The starting design was a 70-residue helical minibinder, modelled with its first two helices lying against a helix and a neighbouring strand of its target, the UPF0102 protein SAMN02745180_01910 from Bacillota.

Target sequence: MNNNIEKGIIGEEIACKYLMSKDYIILERNYRNKMGEIDIIAKNGELIVFVEVKTRTSTNYGYAYEAVNKKKQTKIINTALCYIKQYNLKNFQFRFDIIEIYLGKENKINHFEDAFV

Starting binder sequence: QPPSIFTESDLRELAEMILNKRFFETVARHIGMTDEDIERVKRSENPPELFAEYLVEYVRRNGLLRLPAQ

This is the structural model for those sequences.
């Protein structure tokens, strides 16, 4: 349990650095309300992206890789609607992304844009 | 603070902010709109207002509509 929490924090930090290297500005980390939570909220120009981070280790690929099921998508979408209204985000496009982080000797990053169907 | 987050006015503003975006269809399906419902909104005389009606009902049904001040 604690090891999984630490891996999640490390994965999120790697995802943030990755996004910044692609000229995203990090707006929020661990945005939470009563409806749910969003790992990263980032901006690139007129686009705001709500990001779910999935972290895997070299010893447990299947454990770190989980599809974002309907229940979790619901929580993320509701939380994003709160964020959009809270900050009155007019004139922006919005997108849901998944970033998979593979922790290992050298970290690997897979970025899935527009990953919610 | 009450658990409800959105007023009806908030939801009308949200509808306008997201309707003309690909994000609209993701949200629409999430709140239970069928493909027919989505097309009806797109072809209505006032798409943001009609979409807002679906948002309000969703928010009300899920207990997220702001209650009167206590």
């Amino acid at each position: 349990m604690n090891n999984n929490i630490e891996k999640g924090i490390i994965g999120e930090e790697i995802a943030c650095k990755y996004l910044m290297s692609k000229d995203y500005i990090i707006l929020e980390r661990n945005y939470r309300n009563k409806m749910g939570e969003i790992d990263i909220i980032a901006k690139n120009g007129e686009l705001i992206v709500f990001v779910e981070v999935k972290t895997r280790t070299s010893t447990n690929y299947g454990y770190a890789y989980e599809a974002v099921n309907k229940k979790k998508q619901t929580k993320i979408i509701n939380t994003a609607l709160c964020y959009i209204k809270q900050y009155n985000l007019k004139n922006f496009q919005f997108r849901f992304d998944i970033i998979e982080i593979y922790l290992g000797k050298e970290n690997k990053i897979n970025h899935f844009e527009d990953a919610f169907v | 603070q009450p658990p409800s987050i959105f007023t009806e006015s908030d939801l009308r503003e949200l509808a306008e902010m997201i309707l003309n975006k690909r994000f609209f269809e993701t949200v629409a399906r999430h709140i239970g709109m069928t493909d027919e419902d989505i097309e009806r909104v797109k072809r209505s005389e006032n798409p943001p207002e009609l979409f807002a009606e679906y948002l309000v009902e969703y928010v009300r049904r899920n207990g997220l509509l702001r209650l009167p001040a206590q």

The binder's L14, M17, I18, F23, T26 and V27 covered a hydrophobic patch formed by the target's L81, I84, F94 and F96. Around it, binder D10 and E13 made salt bridges with target K85, binder R22 paired with target D114, and binder Y58 hydrogen-bonded to target N78. Loops near both ends of the binder rested on target M35.

All structures and outcomes here were computed, and none was measured in an experiment. Each variant carried mutations to the best binder so far, the incumbent, and was compared with it.

F6->Q/E13->D left predicted binding about the same. The binder's F6 had packed against target M35, L81 and C82, whereas glutamine found no steady partner. The shorter aspartate kept the salt bridge to target K85, and binder S4 gained contacts with target C82, K85 and Q86, which may have offset the lost ring. The starting design remained the incumbent.

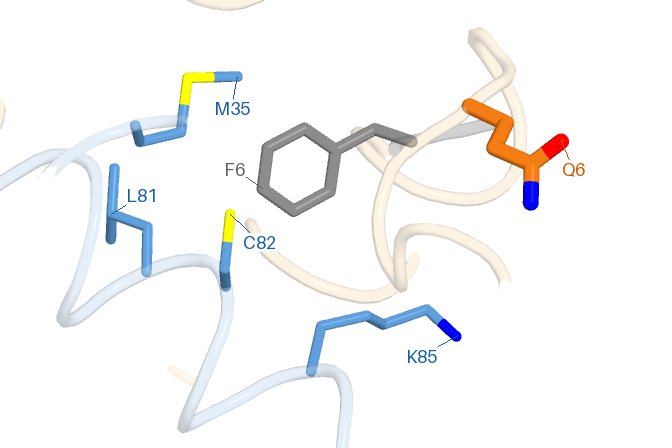
F6->Q beside target M35, L81, C82 and K85, with the old side chain gray, the new one orange and target residues blue. Throughout, dashed lines are the polar contacts of just the one model drawn; the text follows the consensus of the predictions, so the two can differ.

D10->E/K21->R/F23->L was predicted to diminish binding. Glutamate still touched target K85 but lacked the salt bridge, and leucine kept target F94 and F96 while losing I84. Arginine added hydrogen bonds to the target backbone at K90 and F92, apparently too little to compensate.

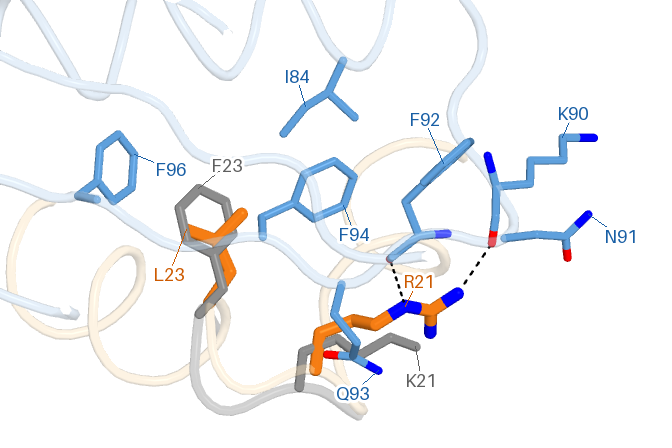
F23->L and K21->R near target I84, K90, F92, F94 and F96.

With L14->E/K21->Q/R22->L, predicted binding was far weaker. The binder could not be placed reliably, so only the old contacts offered clues. Its L14, in the first helix, had lain against target L81, I84 and K85, and burying a carboxylate among those carbon chains was probably costly. Removing the arginine that paired with target D114 may have added to the damage.

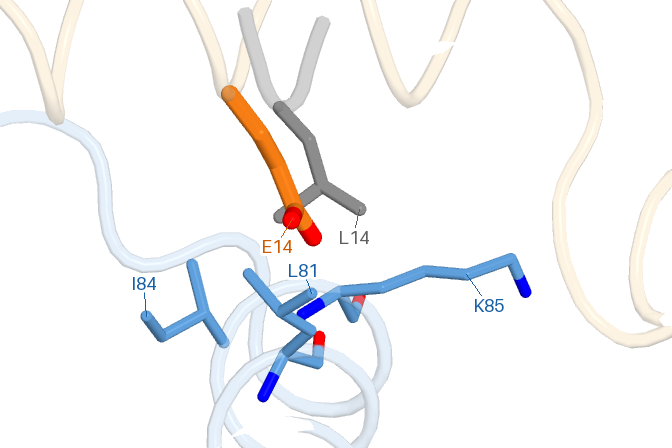
L14->E with target L81, I84 and K85.

The variant T26->M/H30->Y/Y58->K had weaker predicted binding. On the binder's second helix, methionine reached target I77 as well as F96, and the new tyrosine kept histidine's packing while hydrogen-bonding to target N78. Lysine at position 58, however, lost the original bond to N78, and binder L64 left target M35. These losses may have outweighed the gains.

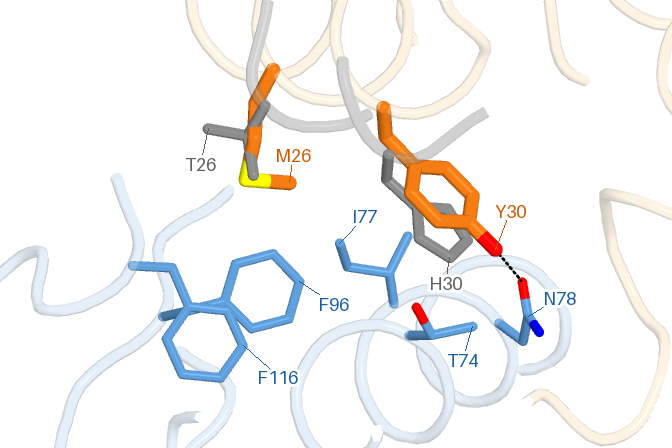
H30->Y and T26->M among target T74, I77, N78, F96 and F116.

I5->L/D10->W/Y58->L was predicted to diminish binding. The binder's I5 had rested on target M35 and C82, but leucine only grazed K34. Tryptophan lay against target C82 and K85 with no charge to offer the lysine, and leucine at position 58 could not hydrogen-bond to target N78. Any of the three could have contributed.

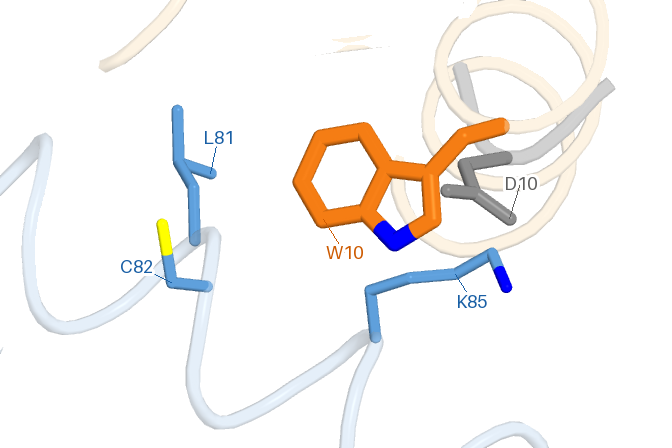
D10->W beside target L81, C82 and K85.

Predicted binding was weaker for K21->V/H30->S. Valine gave up the lysine's contact with target Q93, and serine scarcely reached target T74 and I77, where the histidine ring had packed. Both replacements were shorter, suggesting that the binder had lost coverage at the edges of the site.

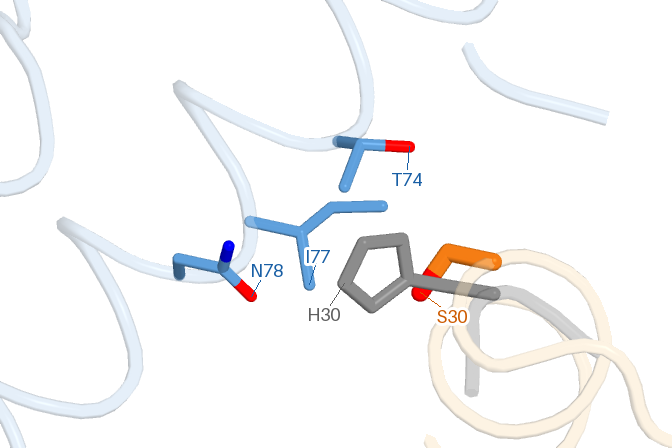
H30->S facing target T74, I77 and N78.

K21->S/F23->I/E53->Q was predicted to boost binding greatly. Serine sat against target F94, where lysine had touched Q93, and isoleucine kept target F94 and F96 without I84. The backbones of binder N20 and R22 now hydrogen-bonded to target Q93, and binder I18 reached target L81. Position 53 had no lasting contact before or after. Smaller side chains may have let the loop between the first two helices settle against the target strand, though no single mutation could be credited. This variant became the incumbent.

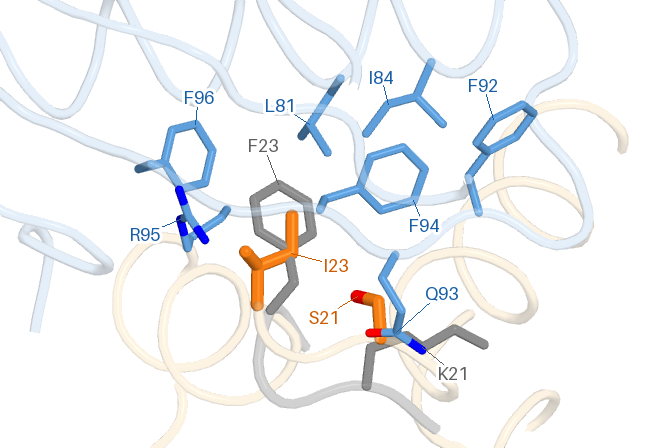
F23->I and K21->S with target L81, I84 and the stretch from F92 to F96.

Against this incumbent, Q1->Y/S4->L/V27->L gave much weaker predicted binding. Tyrosine found no steady partner, leucine at position 4 met target N33 and K34, and leucine at position 27 packed against target I77, which valine had only brushed. Binder H30 gained target Q73 but lost a hydrogen bond it had been making to N78. Extra bulk may have nudged the second helix, but the contacts did not account for so large a drop.

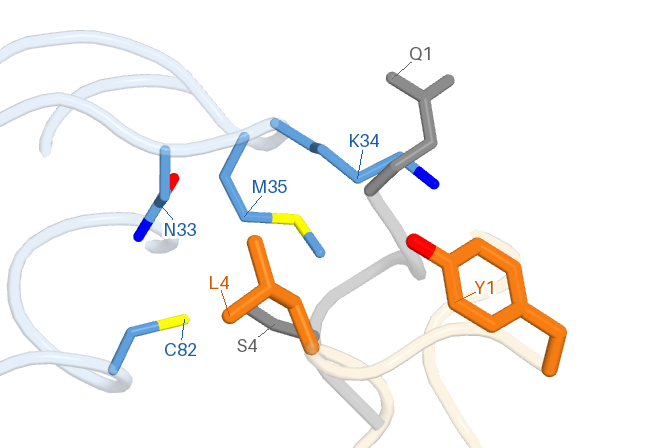
S4->L and Q1->Y with target N33, K34, M35 and C82.

L14->K/H30->L/Y58->N was predicted to diminish binding sharply, and it yielded no trustworthy model of the complex. Lysine put a charge where leucine had covered target L81 and I84, close to the target's positive K85. The other mutations replaced two side chains that had hydrogen-bonded to target N78, so the harm could have come from either region.

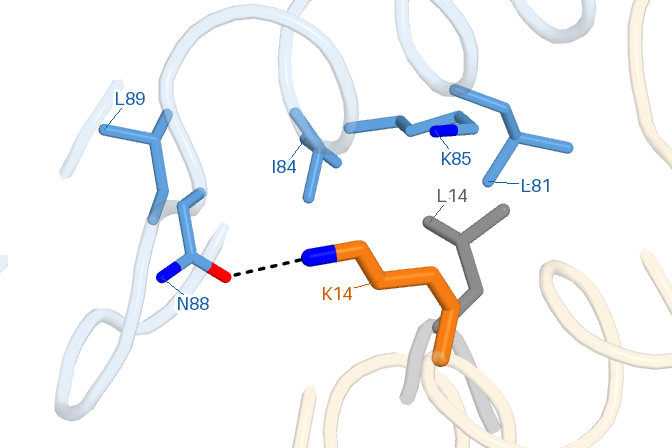
L14->K amid target L81, I84, K85, N88 and L89.

For E13->K/R22->Y/Y58->A, predicted binding was far weaker. The new tyrosine spread over target L47, Q93, F94 and R95 and added a backbone hydrogen bond to F94. Yet the charge reversal at position 13 broke the salt bridge to target K85, and alanine abandoned target N78. A well-packed loop apparently could not make up for those polar losses.

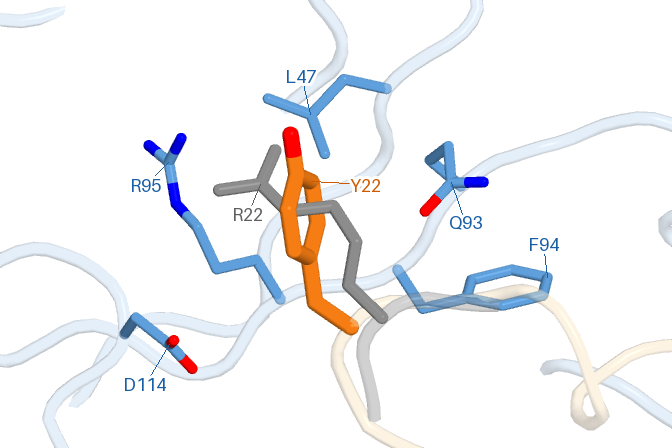
R22->Y with target L47, Q93, F94, R95 and D114.

D10->W/Y58->N weakened predicted binding. Tryptophan lay across target L81, C82 and K85 at the price of the salt bridge, and asparagine, though polar, did not keep tyrosine's bond to target N78, probably because it was too short. The binder also shifted, parting its L14 from target I84 and its I18 from target L81.

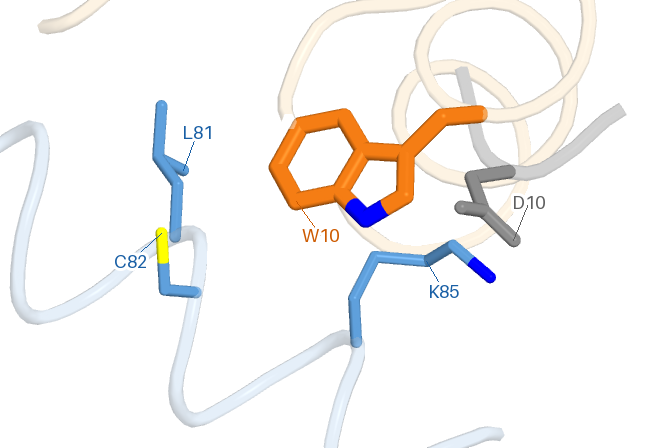
D10->W shown with target L81, C82 and K85.

S4->Q/M17->W/S21->N made little difference to predicted binding. Tryptophan occupied much the same place as methionine, against target I84 and K90, and glutamine held no stable contact. Asparagine added hydrogen bonds to the target backbone at F92 and F94. Such bonds replace ones made with water, which may explain the lack of net gain. The incumbent stayed.

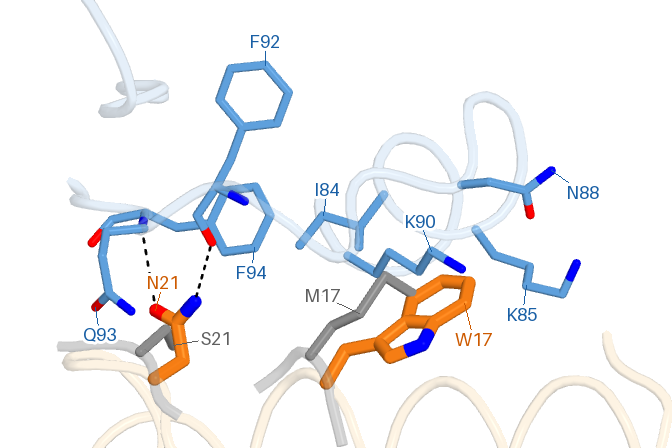
M17->W and S21->N near target I84, K85, N88, K90, F92, Q93 and F94.

Predicted binding held roughly steady with F6->T/L14->T. Both threonines touched target K85, while position 6 lost target C82 and position 14 lost L81 and I84. A new salt bridge from binder E13 to target K90 may have compensated. Position 14 thus tolerated a small neutral residue here, in contrast to the variants that placed a charge there. Neither mutation was kept.

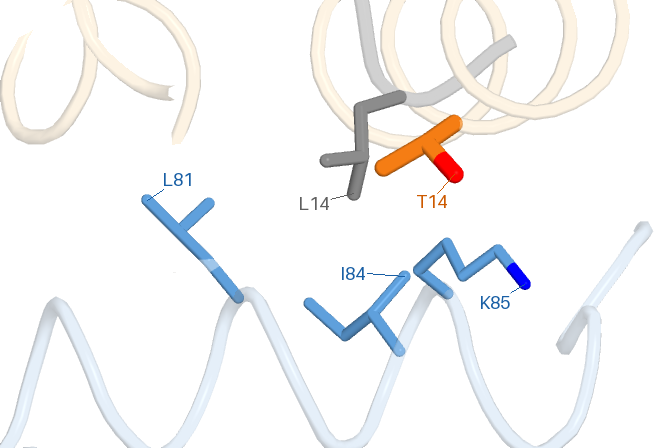
L14->T beside target L81, I84 and K85.

P2->D/L64->M was predicted to boost binding. Proline had made no steady contact, whereas aspartate formed a salt bridge with target K34, and the longer, flexible methionine settled on target M35, which leucine had only skimmed. The backbones of binder P3 and I5 also hydrogen-bonded to target K85, while binder D10 lost its salt bridge. Together the mutations plausibly secured both ends of the binder on the same target loop, and this variant became the incumbent.

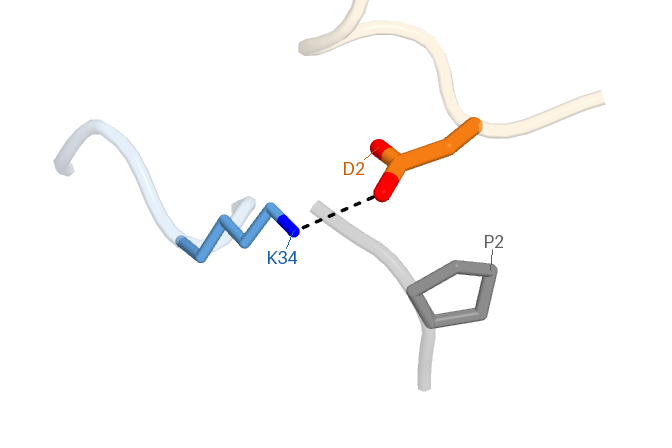
P2->D beside target K34, with the old binder laid onto the new pose.

N20->A/S44->A/Y54->H left predicted binding essentially unchanged and was not adopted. Position 20 bonded to target Q93 through its backbone, which alanine supplied too. Positions 44 and 54 had no regular contact with the target in either form.

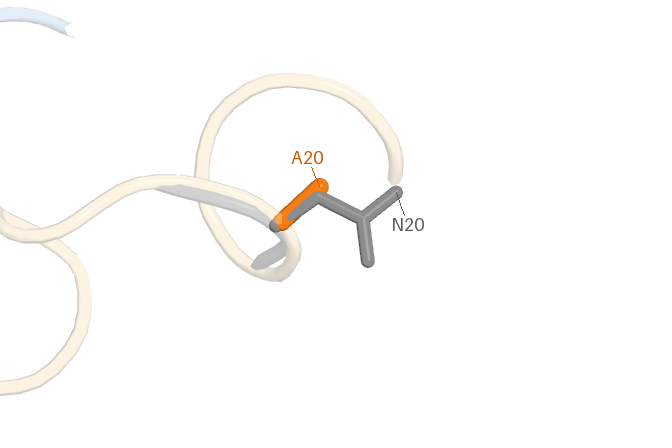
N20->A, with no target residue close enough to be drawn.

With D10->E/Y54->H, predicted binding was about the same. The longer glutamate restored a salt bridge to target K85, while histidine stayed out of the interface. The bridge may have added little because the binder's backbone already engaged that lysine. The incumbent was retained.

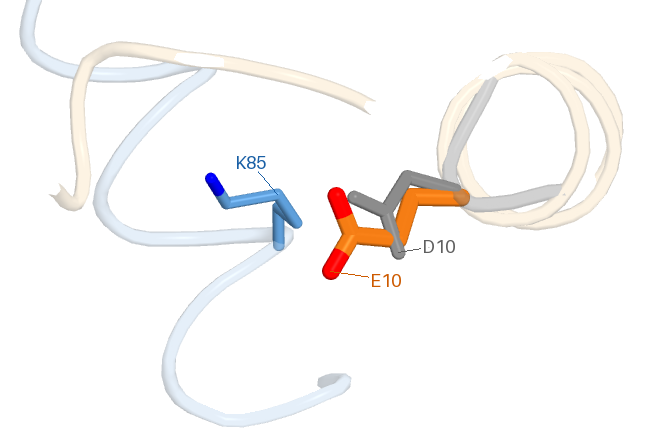
D10->E next to target K85.

The best design overall carried P2->D/K21->S/F23->I/E53->Q/L64->M. Its predicted binding was far stronger than that of the starting design, and its interface was modelled with confidence.

Final binder sequence: QDPSIFTESDLRELAEMILNSRIFETVARHIGMTDEDIERVKRSENPPELFAQYLVEYVRRNGMLRLPAQ

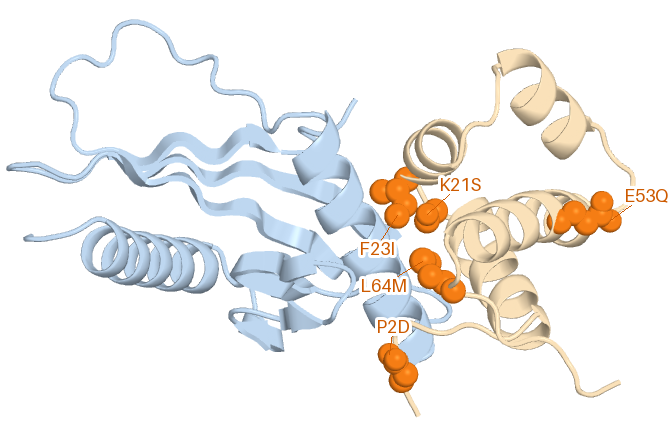
The whole final complex, with the target pale blue, the binder pale orange and side chains that differ from the start as orange spheres.

The predictions favored a hydrophobic centre, with binder L14, M17, I18, I23 and V27 covering target L81, I84, F94 and F96. Beside it, they favored a small polar residue at position 21 together with isoleucine at 23, with the nearby binder backbone hydrogen-bonded to target Q93. At the rim, they favored an acid at position 2 for target K34 along with methionine at 64 for target M35, acids at 10 and 13 near target K85, and binder H30 and Y58 to hydrogen-bond with target N78.

They argued against a charge at binder position 14, lysine at 13, tryptophan at 10 and the loss of Y58, since every variant with one of these had weaker predicted binding. Because mutations always came in groups, those warnings remained inferences. Added contacts were a poor guide on their own, and the variants predicted to boost binding made their gains while keeping the hydrophobic patch covered and the bond to target N78 intact.